User: The target is an unannotated protein from a freshwater metagenome, possibly just one domain of it, and the binder is an antibody Fv.

Target sequence: MISQTPAGLVSAPKGSAITLVVSKGSKFVFIPNVYSIETTKATAALKDLGLKVKIRSIGKKSVKYVTNVSPKVGAKVLRGTVVTITVG

Starting heavy and light chains: VH: EVQLVESGGGLVQPKGSLKLSCAASGFTIRKYDMNWVRQAPGKGLEWVARILPDFFGGATYYADSVKDRFTISRDDSQSMLYLQMNNLKTEDTAMYYCVRGPGDLFKPGTGYELEYWGQGTLVTVSA VL: DIQMTQSTSSLSASLGDRVTISCRASQDVNKQLNWYQQKPDGTVKVLIYYASNLQSGVPSRFSGSGSGTDYSLTISNLEQEDIATYFCQQTLIPPWTFGGGTKLEIK

The predicted pose of the binder on its target:
Amino acid sequence: MISQTPAGLVSAPKGSAITLVVSKGSKFVFIPNVYSIETTKATAALKDLGLKVKIRSIGKKSVKYVTNVSPKVGAKVLRGTVVTITVG
Amino acid sequence: EVQLVESGGGLVQPKGSLKLSCAASGFTIRKYDMNWVRQAPGKGLEWVARILPDFFGGATYYADSVKDRFTISRDDSQSMLYLQMNNLKTEDTAMYYCVRGPGDLFKPGTGYELEYWGQGTLVTVSA
Amino acid sequence: DIQMTQSTSSLSASLGDRVTISCRASQDVNKQLNWYQQKPDGTVKVLIYYASNLQSGVPSRFSGSGSGTDYSLTISNLEQEDIATYFCQQTLIPPWTFGGGTKLEIK
Repeated sequence: MISQTPAGLVSAPKGSAITLVVSKGSKFVFIPNVYSIETTKATAALKDLGLKVKIRSIGKKSVKYVTNVSPKVGAKVLRGTVVTITVG
Repeated sequence: EVQLVESGGGLVQPKGSLKLSCAASGFTIRKYDMNWVRQAPGKGLEWVARILPDFFGGATYYADSVKDRFTISRDDSQSMLYLQMNNLKTEDTAMYYCVRGPGDLFKPGTGYELEYWGQGTLVTVSA
Repeated sequence: DIQMTQSTSSLSASLGDRVTISCRASQDVNKQLNWYQQKPDGTVKVLIYYASNLQSGVPSRFSGSGSGTDYSLTISNLEQEDIATYFCQQTLIPPWTFGGGTKLEIK
């Protein structure tokens, strides 16, 4: 477990400890659990990790939630990887 | 070990207010979907409210039956989840469960599973 | 909202039996369906997620199946500790609705 080191080596602000699994200098990130998250918030979270987002929308509702994600939650992928979320 | 301990239930008159608390331990509360689920006596389960992990901005969602009357919140430093209940109605009488849903990174989910449940705290709304 | 129907509200069976509890959704939930056990003391735990995946620590005599709108929980070799009420829940879209429950008793 890495410590929450606030030194300038990794430039995470103090209030962002929730991103400990993602290093700004790392070329890898882990797919976060976006299931049941509303589309705009899921998309924003994925993009903040340096991922690209493809949305596959099904159904007629105006407010949609993630029902599937690929690559799967927890997968280690490169920054810039396209993540497909199915929303419905 | 994950533990969720609810408190603050009791007898209250209609139109009254009550604040429920849930002490969470064994995990970092801001990293999980946190929920209240209720069960009226002799009835089934009803989802009530949800607060998202910090990673998703901590947004809150409510069942239509409680919207604008109930407020879910949490105190990350004290590892507490709250449910402020205002303008209570007799149909709000129920056992209220504090429930941990999926985490933001470490639970491979294929949907919304409610993994850990507290023992509940009873709210009785009676004139 | 998606309505979840458990048509059997109460079920009696003998120790060692195989029992099946049914759940029907008002629309296709694409296996986004969980099963929960509520013991008589009120304790609730998840048994099955995504229609058929067994939660860690749950005995293998529990299994889930189904697709579309029709889902089932099966308990093989029924044991005394399985006395409980069983709920299904759809997890496809909010609100995450539950079935009305099926109370299992040992006769």

What does the site look like?

Advisor: It centres on a target loop running from P32 to E38, flanked by helix residues K41, A45 and L49 and strand residues F30, Y65 and T67. Numbering is sequential along each chain, with no antibody scheme. All structures and binding outcomes here are computed predictions, not experimental measurements.

User: Light I93 in CDR-L3 grazes target K61 and G88. Is the I93→V mutant a poorer binder than its parent, the starting design?

Advisor: No, it is predicted to be about equivalent, so the parent stays. The pose shifts and valine grazes only G88. The missing methyl group probably contributes little at this edge.

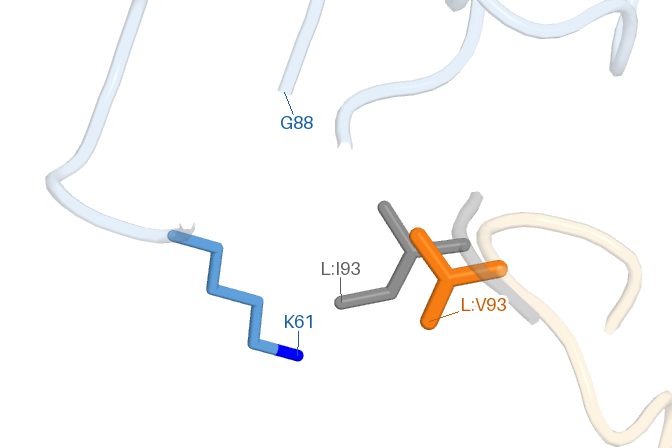
Light I93→V near target K61 and G88, with the old side chain gray, the new one orange and target residues blue. In every panel, a dashed line is a polar contact in that particular model; the text goes by what most predictions agree on, which may be fewer bonds.

User: Heavy T110 in CDR-H3 just brushes target Y35. Claim: the T110→P mutant binds better than the parent. Agree or disagree?

Advisor: Agree, it is predicted to bind better and becomes the parent. Proline rests against Y35, and heavy K107 gains contact with target N33. Proline rings pair well with aromatic faces, and this one may also stiffen the loop.

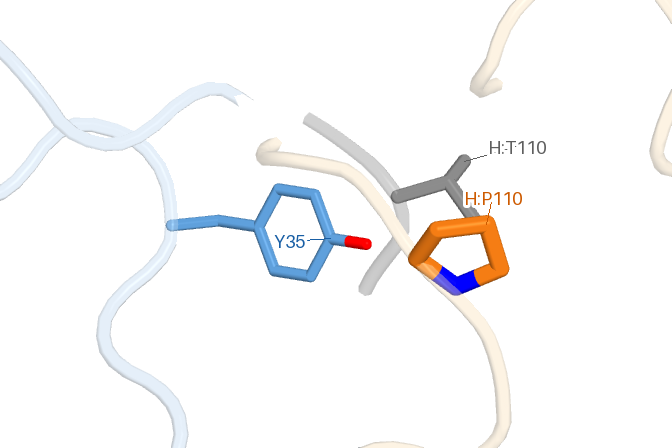
Heavy T110→P beside target Y35.

User: Light Q32 in CDR-L1 hydrogen-bonds to the backbone of target T67. Does Q32→H sacrifice binding strength?

Advisor: Yes, predicted strength drops, so glutamine stays. Histidine keeps the hydrogen bond and adds packing against target Y35 and T67, which leaves the loss unexplained by the contacts.

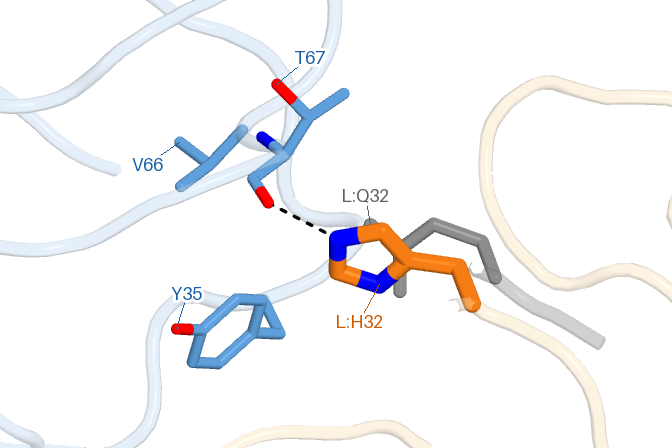
Light Q32→H with target Y35, V66 and T67.

User: Heavy L52 in CDR-H2 sits against target I37. Would the L52→I mutant bind better or worse than the parent?

Advisor: Far worse, by prediction. No reliable pose emerges, so there are no new contacts to read. Isoleucine is the same size as leucine but branches nearer the backbone, which may disturb how this loop sits.

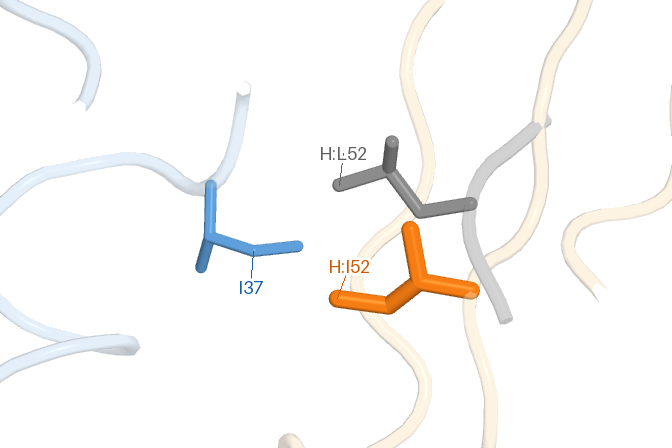
Heavy L52→I beside target I37.

User: Heavy L105 in CDR-H3 leans on target P32. Is the L105→S mutant a poorer binder than the parent?

Advisor: Yes, it is modelled as poorer. Serine makes no lasting contact and heavy K107 leaves target N33, although heavy F106 reaches target P32 and light Q32 meets target Y35. A small polar side chain probably cannot replace leucine's nonpolar packing.

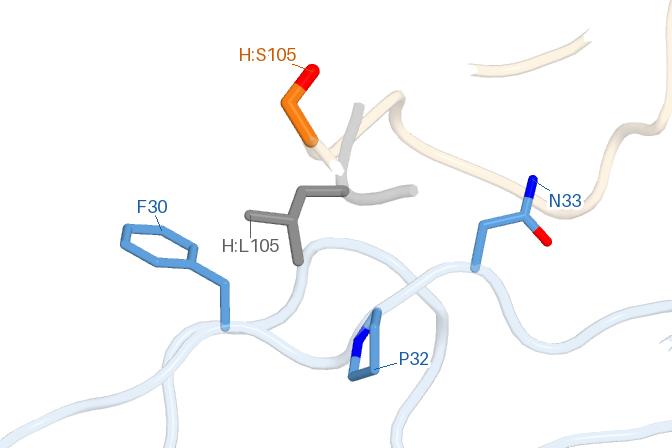
Heavy L105→S with target F30, P32 and N33.

User: Heavy Y112 in CDR-H3 lies against target S36. Claim: the Y112→R mutant binds better than the parent. Agree or disagree?

Advisor: Agree, predicted binding improves, and the mutation is carried forward. The pose shifts, bringing light I93 against target G88 and taking heavy K107 off target N33. Arginine itself has no consistent target contact, so the benefit may be indirect.

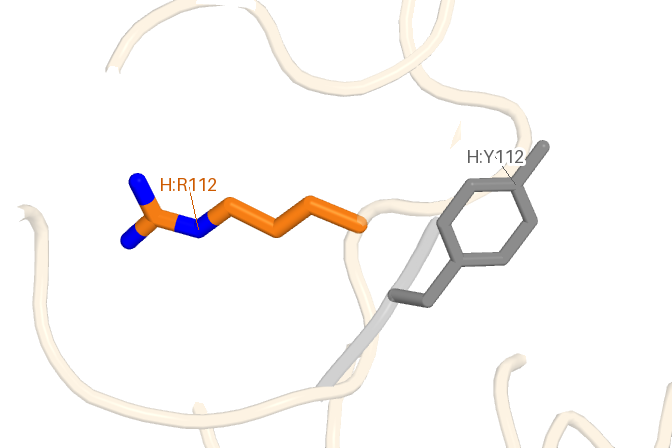
Heavy Y112→R, with the old binder overlaid on the new pose and no target residue near enough to draw.

User: Heavy F55 in CDR-H2 covers target P32, A45 and L49. Does F55→I sacrifice binding strength?

Advisor: Yes, computed strength falls. Isoleucine keeps P32 and A45 but misses L49, while heavy D104 gains a backbone hydrogen bond with target N33. The longer phenylalanine seems better able to span this hydrophobic patch between loop and helix.

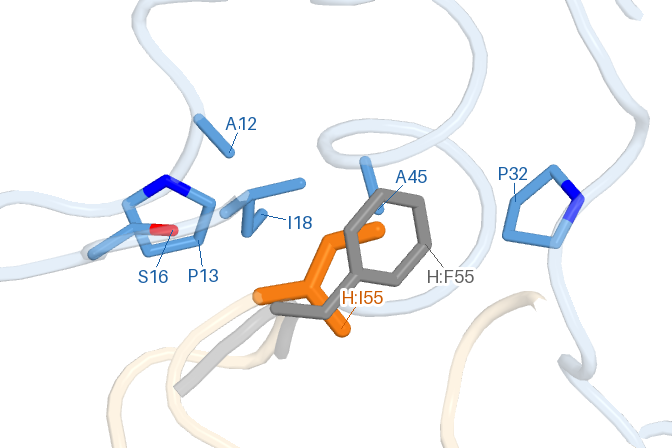
Heavy F55→I with target residues including P32 and A45, the old binder overlaid on the new pose.

User: Heavy P110 rests against target Y35. Would the P110→E mutant bind better or worse than the parent?

Advisor: Worse, according to the prediction. Glutamate still touches Y35 and adds a hydrogen bond to it, but light Q32 loses its bond to target T67 and light I93 leaves target G88. The new bond may not repay the cost of taking a flexible, charged side chain out of water.

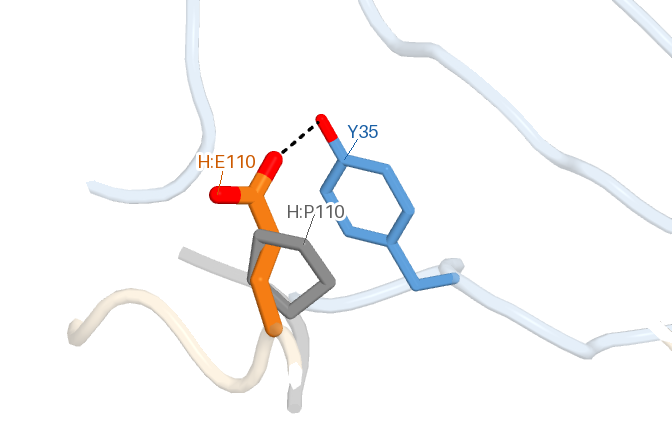
Heavy P110→E beside target Y35.

User: Light P94 in CDR-L3 sits against target Y65. Is the P94→K mutant a poorer binder than the parent?

Advisor: Yes, it is expected to be far poorer. The pose shifts, though lysine still meets Y65 and its backbone hydrogen-bonds to target K61. Proline probably holds the loop in shape as well as supplying a compact partner for the aromatic ring.

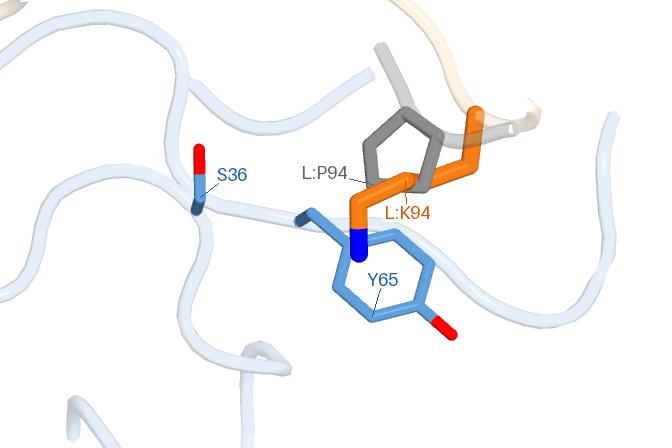
Light P94→K with target S36 and Y65, the old binder overlaid on the new pose.

User: Heavy F56 in CDR-H2 nestles among target V34, I37 and A45. Claim: the F56→L mutant binds better than the parent. Agree or disagree?

Advisor: Disagree; it is predicted to bind worse. Leucine retains only I37. Heavy F55 also loses target L49 and light I93 loses target G88, though light W96 gains a hydrogen bond to target S36. Leucine is hydrophobic, but apparently fills this space less well than a flat ring.

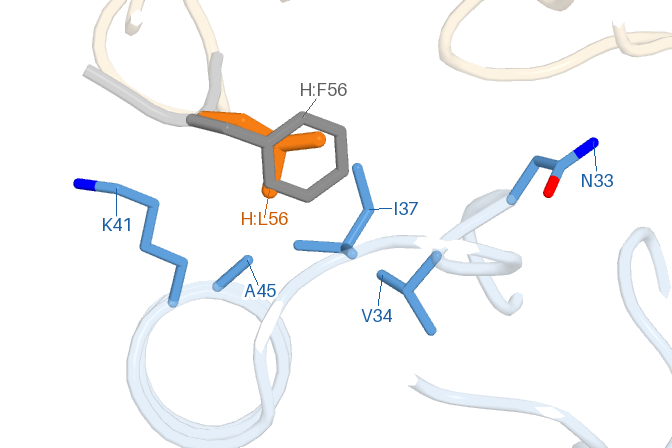
Heavy F56→L with target N33, V34, I37, K41 and A45.

User: Heavy E113 in CDR-H3 hydrogen-bonds to target S36. Does E113→G sacrifice binding strength?

Advisor: Yes, the predicted loss is large. Glycine holds no contact, and the pose moves. Heavy R50, F55 and F106 lose packing with target S36, P32 and F30, respectively, while heavy P108 meets F30 and light N30 bonds to target T67 and N68. Glycine's flexibility may unsettle the loop, so the lost hydrogen bond need not be the cause.

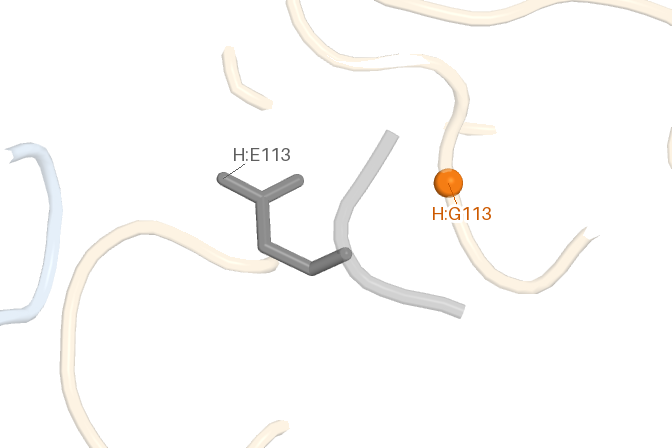
Heavy E113→G, with the old binder overlaid on the new pose and no target residue near enough to draw.

User: The parent still has heavy F56 against target V34, I37 and A45. Would the F56→T mutant bind better or worse?

Advisor: Far worse, as modelled. Threonine only skims I37 and A45, heavy F55 loses target L49, and light Q32 loses its bond to target T67. New contacts from heavy R50, D104 and L105 do not compensate. Smaller and more polar than leucine, threonine probably leaves even more of the hydrophobic patch uncovered.

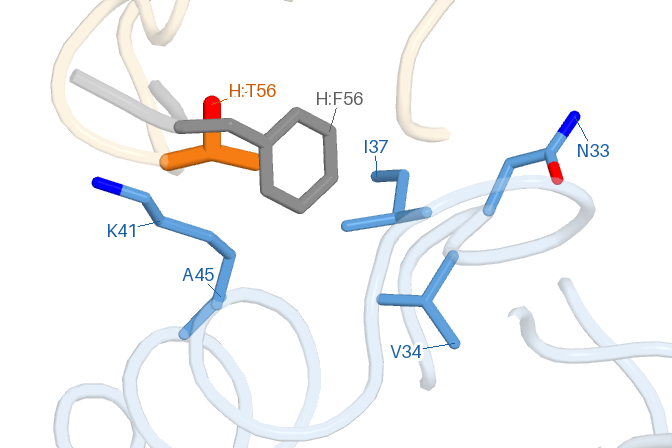
Heavy F56→T with target N33, V34, I37, K41 and A45.

User: Light W96 in CDR-L3 presses against target S36. Is the W96→Y mutant a poorer binder than the parent?

Advisor: Yes, the prediction makes it poorer. Tyrosine still meets S36, heavy R112 gains hydrogen bonds to the target backbone at N33 and Y35, and light I93 trades target G88 for Y65. These contacts offer no clear explanation, though tryptophan's broader ring may fit better.

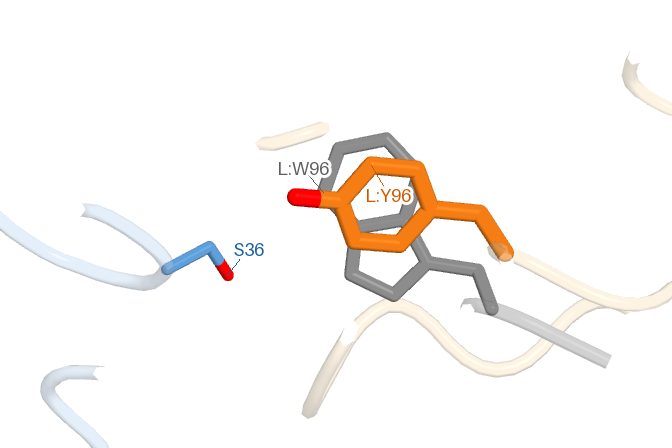
Light W96→Y beside target S36.

User: Take heavy F56 again, with its contacts to target V34, I37 and A45. Claim: the F56→Y mutant binds better than the parent. Agree or disagree?

Advisor: Disagree; computed binding is worse. Tyrosine keeps I37 and A45 and hydrogen-bonds to the backbone of target N33, but loses V34. Accommodating the hydroxyl may displace the ring. Together with leucine and threonine, this suggests a preference for a large, wholly nonpolar ring.

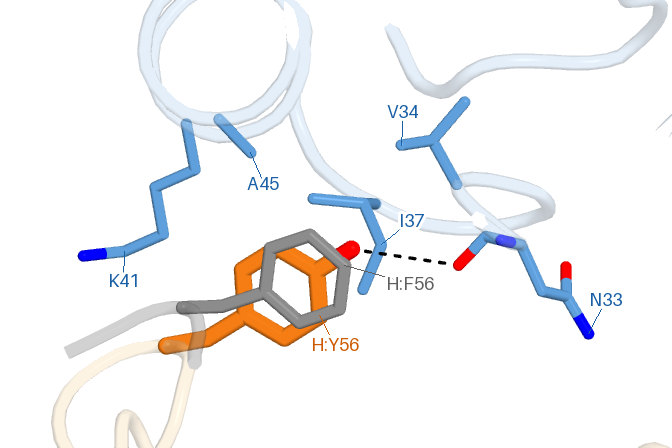
Heavy F56→Y with target N33, V34, I37, K41 and A45.

User: In CDR-H3, heavy P102 grazes target N33, heavy L105 shares a backbone hydrogen bond with it, and heavy F106 contacts target F30 and G74. Does P102→N/L105→F/F106→P sacrifice binding strength?

Advisor: Yes, predicted strength declines. In a shifted pose, the new asparagine touches and hydrogen-bonds to N33, but the other two positions lose steady contact. Light W96 bonds to target S36, and light I93 leaves target G88. Losing the grip of heavy L105 and F106 may matter, but no single mutation can be blamed.

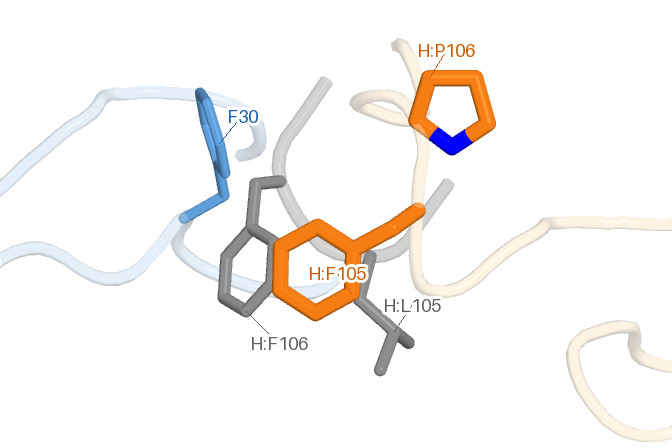
Heavy L105→F/F106→P near target F30, the old binder overlaid on the new pose.

User: Light L92 in CDR-L3 touches target T67. Would the L92→F mutant bind better or worse than the parent?

Advisor: Better, by prediction, and it becomes the parent. Phenylalanine keeps the T67 contact, and light W96 gains a hydrogen bond to target S36. The broad ring may cover this strand surface more fully and help seat the loop.

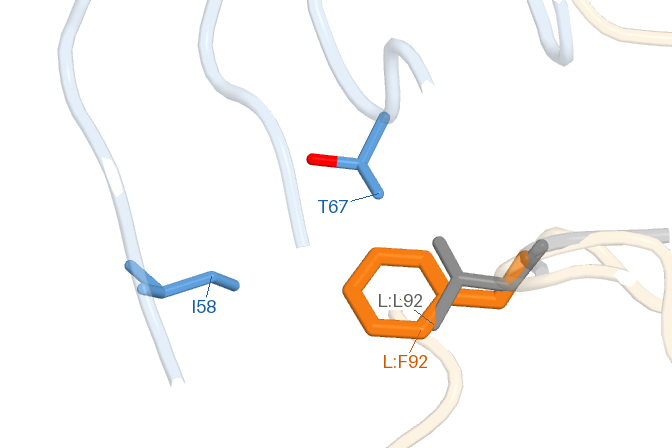
Light L92→F with target I58 and T67.

User: In this parent, heavy P110 rests on target Y35, heavy E113 has no stable target contact, and light Q32 brushes target Y35 and T67. Is the heavy P110→T/heavy E113→Y/light Q32→H mutant a poorer binder?

Advisor: No, it is predicted to be a better binder, and all three mutations are kept. Light H32 now lies against Y35, heavy T110 grazes target N33, and heavy Y113 has no steady target partner. Heavy G111 and R112 gain hydrogen bonds with N33, while light I93 leaves target G88.

Histidine may take over Y35 as proline gives it up, letting CDR-H3 settle against N33. That would fit light Q32→H faring worse alone in an earlier parent, but the credit cannot be divided among the three.

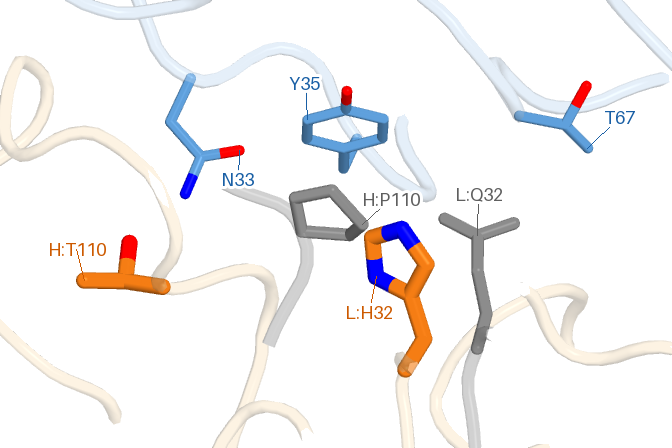
Light Q32→H/heavy P110→T with target N33, Y35 and T67.

User: Light N30 in CDR-L1 only just reaches target T67. Claim: the N30→K mutant binds better than the parent. Agree or disagree?

Advisor: Disagree; predicted binding is about equal, and the parent stays. Lysine finds no lasting contact, and asparagine probably has little to lose.

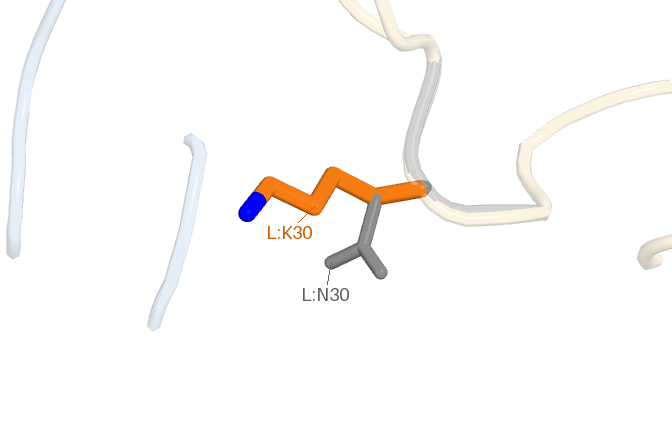
Light N30→K, with the old binder overlaid on the new pose and no target residue near enough to draw.

User: Which design comes out best overall?

Advisor: The one carrying heavy Y112→R/E113→Y and light Q32→H/L92→F, with heavy position 110 back at threonine. It is predicted to bind far better than the start, and its interface is modelled with confidence.

Final heavy and light chains: VH: EVQLVESGGGLVQPKGSLKLSCAASGFTIRKYDMNWVRQAPGKGLEWVARILPDFFGGATYYADSVKDRFTISRDDSQSMLYLQMNNLKTEDTAMYYCVRGPGDLFKPGTGRYLEYWGQGTLVTVSA VL: DIQMTQSTSSLSASLGDRVTISCRASQDVNKHLNWYQQKPDGTVKVLIYYASNLQSGVPSRFSGSGSGTDYSLTISNLEQEDIATYFCQQTFIPPWTFGGGTKLEIK

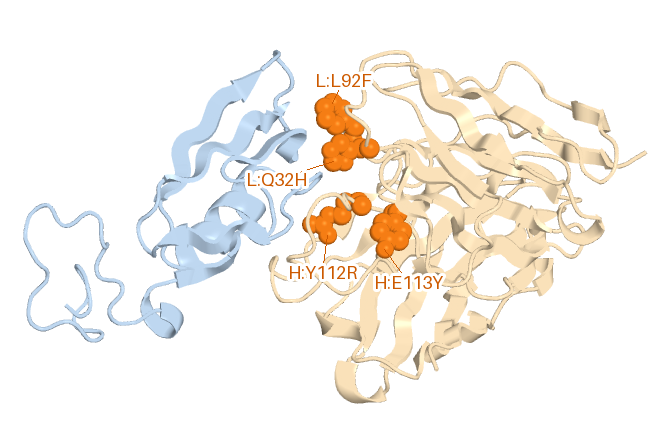
The whole final complex, with the target pale blue, the binder pale orange and side chains that differ from the start as orange spheres.

User: What does this target want from a binder?

Advisor: The predictions favor closely fitted hydrophobic side chains in CDR-H2: heavy L52 on target I37, heavy F55 across target P32, A45 and L49, and heavy F56 among target V34, I37 and A45. Heavy F106 adds an aromatic cover over target F30, I31 and P32.

Along the target loop they favor hydrogen bonds, many involving backbone. Heavy L105, G111 and R112 engage target N33, with R112 also reaching target Y35, while heavy R50, light T91 and light W96 engage target S36. Rings suit the remaining surface, with light F92 on target T67, light P94 on target Y65, and light H32 on target Y35, the histidine being favored only in combination.

They argue against smaller side chains at heavy 55 and 56, a hydroxyl at heavy 56, isoleucine at heavy 52, serine at heavy 105, glutamate at heavy 110, glycine at heavy 113, lysine at light 94 and tyrosine at light 96. An added hydrogen bond is no assurance of better predicted binding, especially when nonpolar packing is lost with it.